# Substitutions in an antibody against a fungal zinc cluster protein

The target is a Zn(2)-C6 fungal-type domain-containing protein from Fusarium oxysporum, possibly just one domain of it. Its binding site spans helices and loops, mixing aromatic, polar and charged side chains.

Target sequence: MSSRISKSINRKTEERKFLAESIELSREFADMPCSYCFKHQKECLMTADSSRCSECVRRGRSCDGTRVASSLKKLISQEKKLDKDEEEAGEDLLKLHEELAAL

The binder is an antibody Fv with a heavy chain (HC) and a light chain (LC).

Starting design: VH: EVQLLESGGGLEQPGGSLRLSCVVSGFTFSRSIMNWVRQAPGKGLEWVAIISPGRGRKYHADSVKGRFTISRDDSKNTLFLQMNNLRAEDTAVYYCTTPGGGVSVTGLGFWGQGTLVTVSS VL: DIVMTQSPLSLPVSPGEPASISCRSTQSLLDDGENYLDWYLQKPGQSPQLLIYLASNRYSGVPDRFSGSGSGTYFTLKISRVEAEDFGVYYCVQRYEFSYTFGQGTKLEIK

The predicted pose of the binder on its target:
Amino acid sequence: MSSRISKSINRKTEERKFLAESIELSREFADMPCSYCFKHQKECLMTADSSRCSECVRRGRSCDGTRVASSLKKLISQEKKLDKDEEEAGEDLLKLHEELAAL
Amino acid sequence: EVQLLESGGGLEQPGGSLRLSCVVSGFTFSRSIMNWVRQAPGKGLEWVAIISPGRGRKYHADSVKGRFTISRDDSKNTLFLQMNNLRAEDTAVYYCTTPGGGVSVTGLGFWGQGTLVTVSS
Amino acid sequence: DIVMTQSPLSLPVSPGEPASISCRSTQSLLDDGENYLDWYLQKPGQSPQLLIYLASNRYSGVPDRFSGSGSGTYFTLKISRVEAEDFGVYYCVQRYEFSYTFGQGTKLEIK
């Protein structure tokens, strides 16, 4: 095998490694892990802008993992926060009612 | 602290049904891969089923495929195993188990105490 | 299915002595530089606990007297000095492909 072919193969492998590492640094998880990560119970890290998780990028394979769009994710987080705030407010009202009843 | 609490085991006749539950706390259940593993009395461990987070990629062992269904309710932090058409060989302690809240490269680090299912006539 | 075969099935040992348990698979568990083989200990009356993942990595809280090695189709768990809390049944398991399969177990017991 010629050294030019060997160098080309090594450069593509290093490019995939670099891209995979940048996805991994984000610490953003796929909302549904891909089949490869699922089978092996591995972390399936995937940015909102990526079509593939870090593991599939490293291996040069297609990825069937999914991410919810960033705007929808923000709305889901806002809903969760509002639900928590509502629960806390309900607990505060119950505590106040109990204090008033004790008077 | 991580807790996995199984319930729903009991005595059943062949052909009957049971539903096992596992209530989870101490990590983000909605991001976790969850498993059922069973152990017949005096025997080794046998993997039964796995479910992913999200829309629930699922896989069942051939010995239970078509009879058992793994499922999850993320709003209640609960994993389920619906067991239909029970057989004597399904008699085992059933464990709820997981790598944890984030999907990681570790194996099954967290295990419940198990729930006993006995199938006899 | 990948068959996992452990040896020995019973291993009598005195506290303070070393122990070695092997696990063999009917096909390679190596995928892209990682061996999808884990080790568990089940103490009497307890749930299994993870010791080693991906052939050689100690799980959190596992003492350094436990070590795993091997690649492909042959794997070894070693205990450099057995302590009282180490007795029980040891299992290897593959997560290379579904269905995940366990070895039959090795009972580590007091000599």

Numbering is sequential along each chain, and residues without an HC or LC label belong to the target. All structures and changes in binding here are computed, not measured. Each round alters the parent sequence, the best design so far.

## Round 1: LC Y100F

Problem: True or false: LC Y100F weakens predicted binding.

Solution: True, it is predicted to weaken. LC Y100, in CDR-L3, rests against Q41 and hydrogen-bonds to the K39 backbone. Phenylalanine keeps the ring but lacks the hydroxyl, so losing that bond is the likely cause, although the variant has no reliable pose. The parent sequence stays.

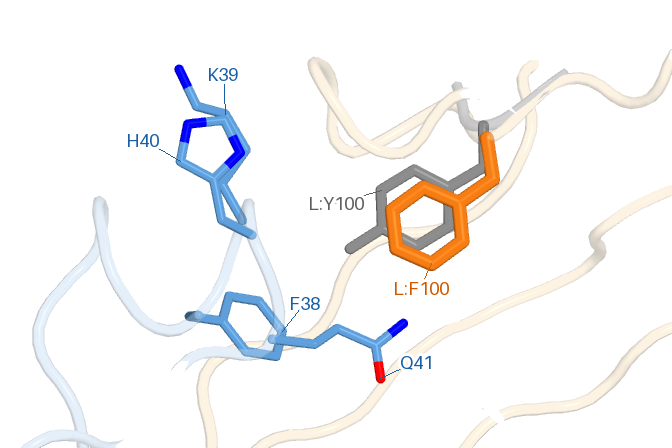
LC Y100F overlaid on the parent pose, with the old side chain gray, the new one orange and target residues F38 to Q41 blue. Here and below, any dashes link polar atoms that lie close in one sampled model; the description keeps to bonds found in a majority of the models.

## Round 2: HC R57L/LC Y36L

Problem: Does HC R57L/LC Y36L make the modelled binder stickier?

Solution: No, it is predicted to be far less sticky. HC R57, in CDR-H2, lies against M32 and F38, hydrogen-bonds to S35 and the P33 backbone, and forms a salt bridge with D64. LC Y36, in CDR-L1, touches H40 and K42. Leucine offers no charge, side-chain hydrogen bonds or ring, but no dependable structure emerges and the pair cannot apportion blame. Both are discarded.

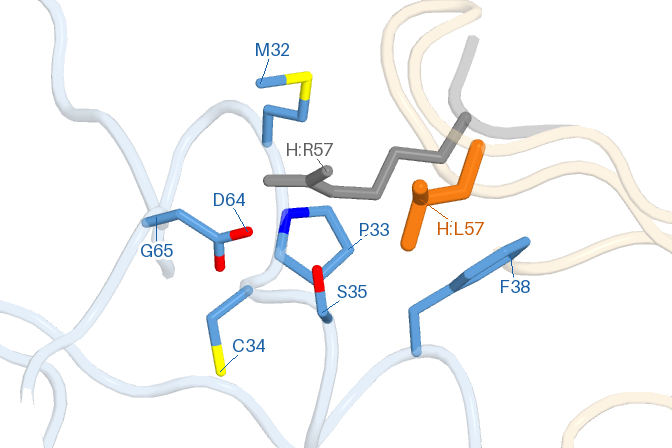
HC R57L overlaid on the parent pose near target M32, P33, S35, F38 and D64.

## Round 3: LC Y100E

Problem: Rate LC Y100E: helps, hurts, or neutral?

Solution: It hurts predicted binding greatly and is dropped. Glutamate lacks the ring that meets Q41 and, when charged, cannot donate a hydrogen bond to the K39 backbone. Losing both features may explain why it fares worse than phenylalanine, though its placement is uncertain.

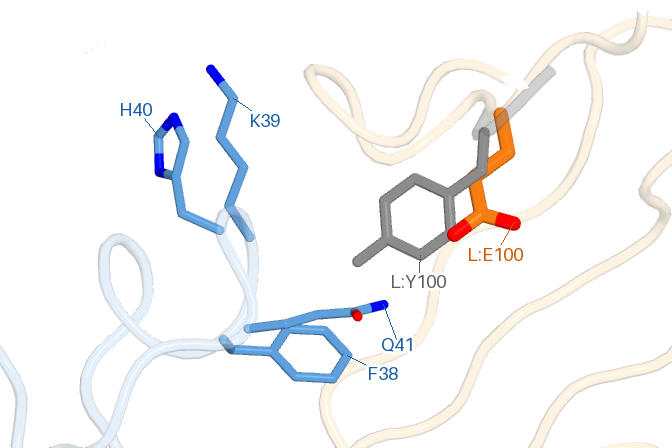
LC Y100E beside target F38, K39, H40 and Q41.

## Round 4: HC R57Q

Problem: True or false: HC R57Q makes a weaker predicted binder.

Solution: True, computed binding weakens, and the parent sequence stands. Glutamine can hydrogen-bond, but it is shorter than arginine and cannot form the D64 salt bridge. Reach and charge probably matter, though there is no trustworthy pose to confirm it.

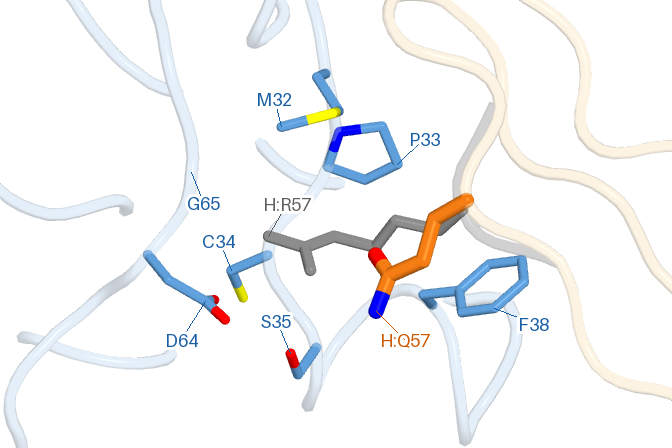
HC R57Q overlaid on the parent pose near target P33, S35, F38 and D64.

## Round 5: HC I50Q/HC R57W

Problem: Is HC I50Q/HC R57W expected to make the binder stickier?

Solution: No, it is modelled as much less sticky. HC I50, in CDR-H2, presents a nonpolar surface to F38 and Q41. Glutamine makes that spot polar, while tryptophan at HC 57 gives up the charge pairing with D64. Either could contribute, and the geometry is unresolved. Neither is kept.

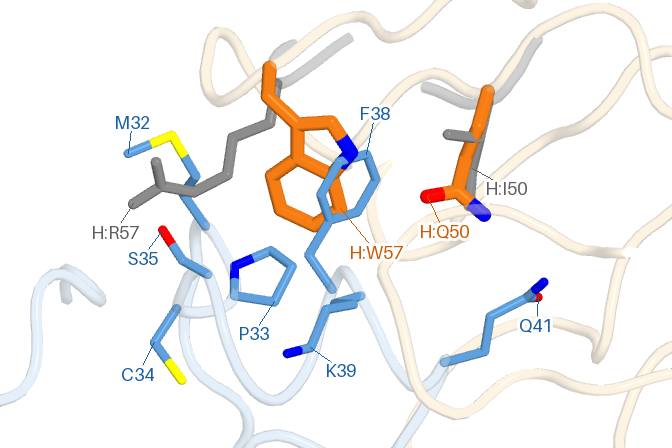
HC I50Q/HC R57W overlaid on the parent pose near target M32, P33, F38 and Q41.

## Round 6: HC R31K/HC S52G

Problem: Does HC R31K/HC S52G help, hurt, or do neither?

Solution: It hurts badly in the prediction and is set aside. HC R31, in CDR-H1, sits near the similarly charged K73, and lysine preserves that charge. HC S52, in CDR-H2, nestles against P33 and F38. Glycine removes that side chain and may loosen the loop, but without a reliable pose or separate tests, the cause stays open.

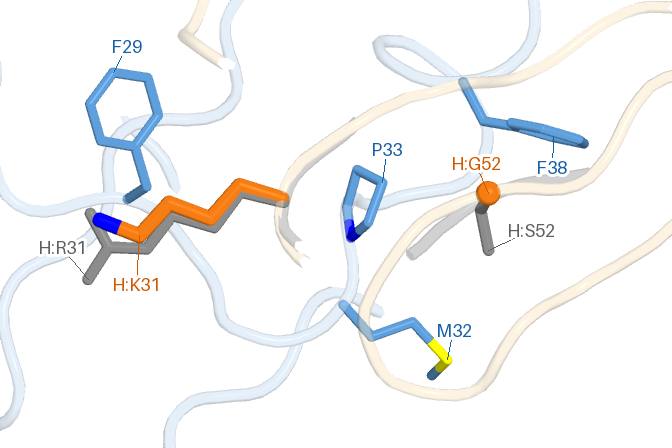
HC R31K/HC S52G overlaid on the parent pose near target F29, M32, P33 and F38.

## Round 7: LC Y36Q

Problem: True or false: LC Y36Q weakens modelled binding.

Solution: False; predicted binding barely shifts. Glutamine loses tyrosine's contact with K42 but still touches H40 and adds a hydrogen bond to it. Elsewhere, the HC S104 backbone bonds to E43 and LC E34 meets R59, while HC I50 parts from Q41. Gains and losses appear to cancel, and the parent sequence is retained.

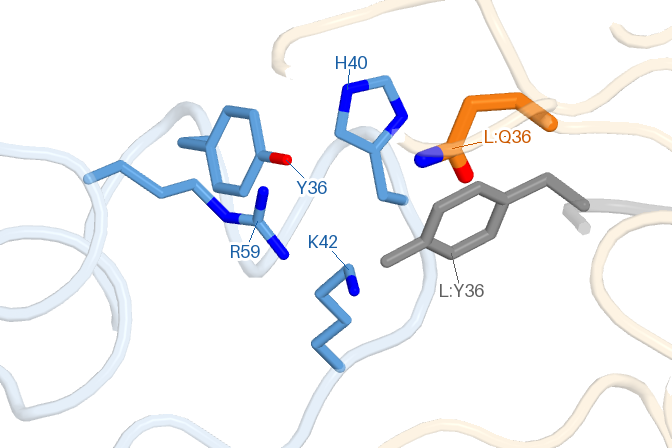
LC Y36Q among target Y36, H40, K42 and R59.

## Round 8: HC R57L

Problem: Does HC R57L alone make the modelled binder stickier?

Solution: No, it is predicted to be less sticky and is dropped. Its pose is uncertain, but leucine, like glutamine, cannot pair charges with D64. The decline is smaller than in round 2, suggesting that LC Y36L adds harm there, perhaps because leucine offers H40 neither tyrosine's ring nor glutamine's hydrogen bond.

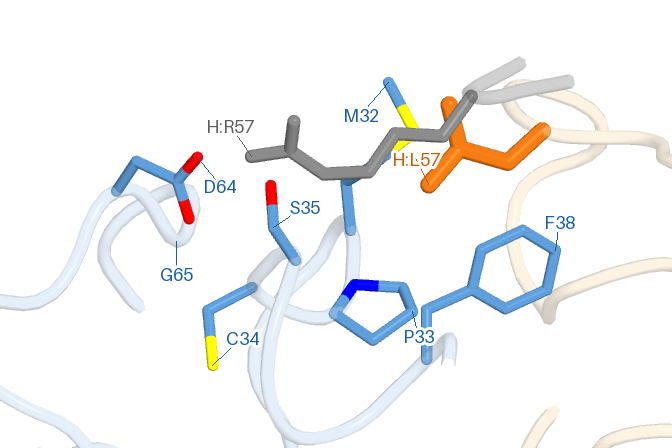
HC R57L beside target M32, P33, S35, F38 and D64.

## Round 9: HC I51L/LC F98D

Problem: Rate HC I51L/LC F98D: helps, hurts, or neutral?

Solution: It hurts computed binding, so neither substitution carries forward. HC I51, in CDR-H2, only grazes F38, whereas LC F98, in CDR-L3, leans on F38 and K39. Trading that ring for a small, charged aspartate seems the likelier cause, but it is not tested alone and the variant cannot be placed with confidence.

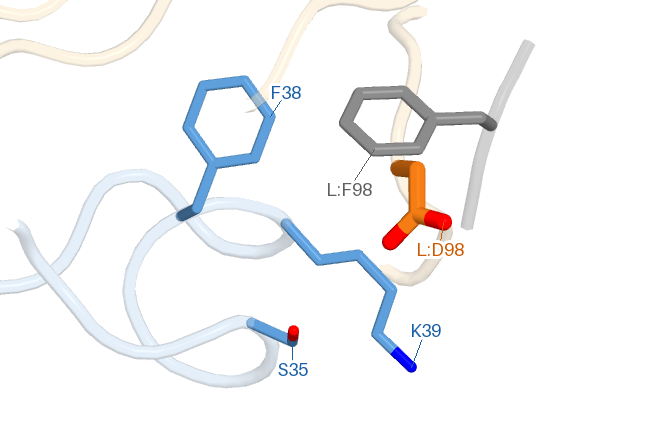
LC F98D overlaid on the parent pose near target S35, F38 and K39.

## Round 10: HC R31N/HC G101L

Problem: True or false: HC R31N/HC G101L makes a weaker predicted binder.

Solution: False, it is predicted to become stronger. Asparagine removes the positive charge near K73 and settles against F29. In CDR-H3, leucine also reaches F29, where glycine has no lasting target contact. HC P53 loses touch with P33. Less repulsion and better coverage of an aromatic ring may both contribute. This variant becomes the parent sequence.

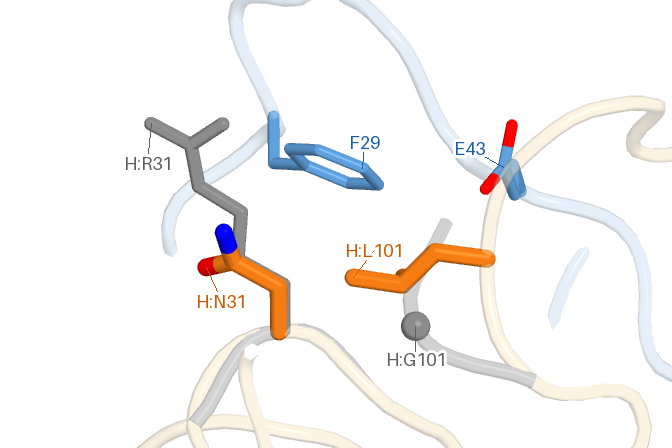
HC R31N/HC G101L near target F29 and E43, with the old binder overlaid on the new pose.

## Round 11: HC V103K

Problem: Is HC V103K expected to make the binder stickier?

Solution: Yes, it is modelled as stickier and is carried forward. HC V103, in CDR-H3, has no consistent target contact, and lysine only brushes E43. Attraction between opposite charges may help, but so faint a contact does not fully explain the gain.

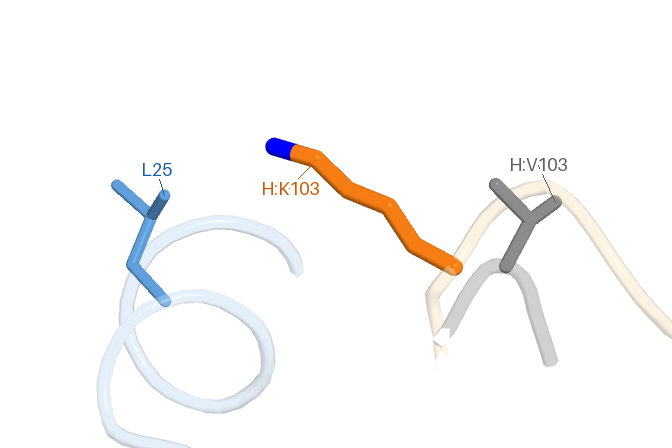
HC V103K with target L25.

## Round 12: HC I50A/HC V105S

Problem: Rate HC I50A/HC V105S: helps, hurts, or neutral?

Solution: It helps predicted binding, and both join the parent sequence. Alanine keeps the F38 contact but releases Q41. HC V105, in CDR-H3, has no steady contact by this stage, whereas serine touches K42 and hydrogen-bonds to it. HC I33 regains F38, HC P53 regains P33, and HC R57 bonds to the D64 backbone. Smaller side chains may let the loops seat better, though neither substitution earns sole credit.

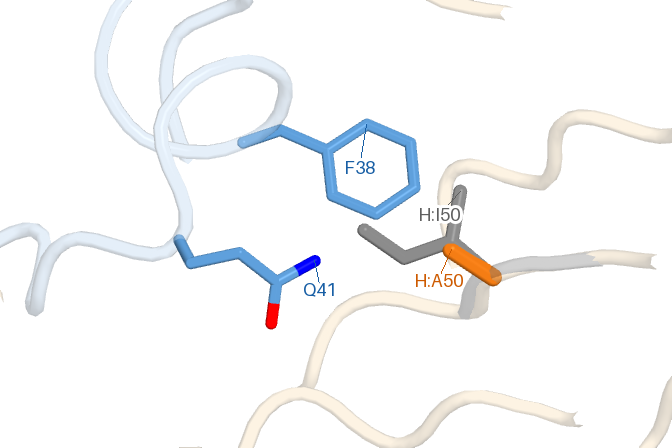
HC I50A near target F38 and Q41, with the old binder overlaid on the new pose.

## Round 13: LC R95H

Problem: True or false: LC R95H weakens computed binding.

Solution: True, it is predicted to become far weaker and is discarded. LC R95, in CDR-L3, lies along H40 and Q41, with hydrogen bonds to H40 involving each partner's backbone. Histidine merely skims K39 and H40. HC R55 also loses its backbone bond with D31 and its contact with M32, and HC S105 loses its bond to K42, although HC T106 now touches K42. The shorter side chain seems to unsettle the wider interface.

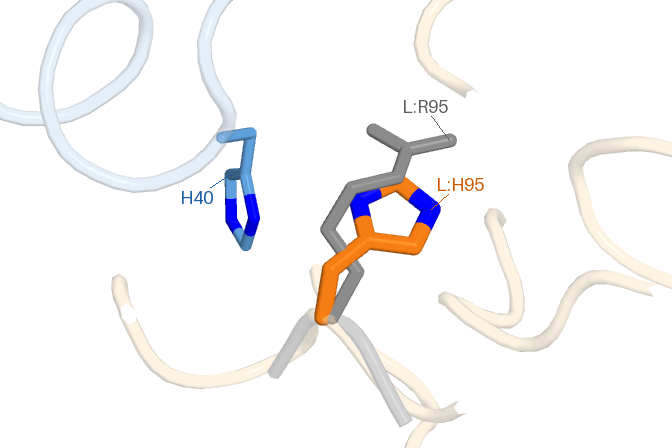
LC R95H near target H40, with the old binder overlaid on the new pose.

## Round 14: HC P53L/LC Y100Q

Problem: Does HC P53L/LC Y100Q make the modelled binder stickier?

Solution: No, it is predicted to be far less sticky, and the parent sequence stays. Leucine, in CDR-H2, keeps proline's P33 contact and adds F29. Glutamine hardly reaches Q41, giving up tyrosine's packing and hydrogen bonds with K39 and Q41. Also lost are the bonds from HC R55 to D31 and HC R57 to the D64 backbone, and LC R95's packing against H40. Rounds 1 and 3 point toward LC Y100Q, without clearing HC P53L.

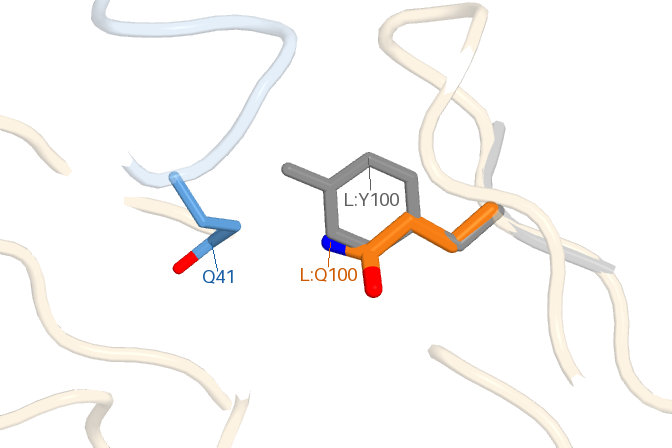
LC Y100Q near target Q41, with the old binder overlaid on the new pose.

## Round 15: HC G102N

Problem: Rate HC G102N: helps, hurts, or neutral?

Solution: It is about neutral in the prediction and is not adopted. This CDR-H3 position hydrogen-bonds to E43 through its backbone both before and after, which probably explains why the added side chain matters little.

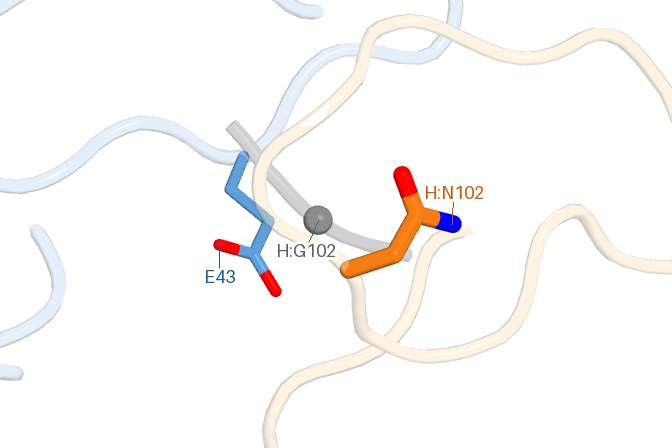
HC G102N beside target E43.

## What the predictions favor

The best design comes from round 12 and carries HC R31N/I50A/G101L/V103K/S105 in place of the starting residues, that last serine arising from HC V105S. It is predicted to bind far better than the start, with moderate confidence in its interface.

Final design: VH: EVQLLESGGGLEQPGGSLRLSCVVSGFTFSNSIMNWVRQAPGKGLEWVAAISPGRGRKYHADSVKGRFTISRDDSKNTLFLQMNNLRAEDTAVYYCTTPGLGKSSTGLGFWGQGTLVTVSS VL: DIVMTQSPLSLPVSPGEPASISCRSTQSLLDDGENYLDWYLQKPGQSPQLLIYLASNRYSGVPDRFSGSGSGTYFTLKISRVEAEDFGVYYCVQRYEFSYTFGQGTKLEIK

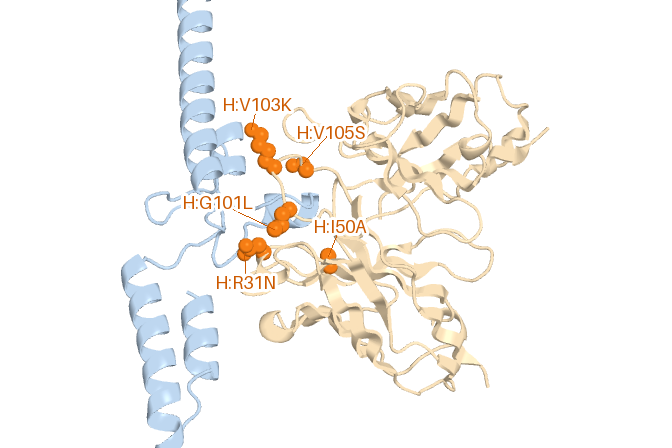
The whole final complex, with the target pale blue, the binder pale orange and substituted side chains as orange spheres.

The predictions favor a binder that grips the stretch from F38 to K42. That calls for tyrosine's ring and hydroxyl at LC 100, a long arginine at LC 95, and probably an aromatic ring at LC 98. Arginine at HC 57 links F38 with D64. Acidic LC D31, LC D32 and LC E34 complement the target's lysines and arginines, and HC N35 bonds to Q41, though these positions go untested.

The predicted gains lie in the heavy chain: neutral HC N31 together with nonpolar HC L101 against F29, positive HC K103 near E43, and small HC A50 together with a hydroxyl at HC 105 for K42. Glutamine at LC 36 and asparagine at HC 102 are tolerated. The predictions argue against removing the charge at HC 57, putting histidine at LC 95, or giving up either the ring or the hydroxyl at LC 100.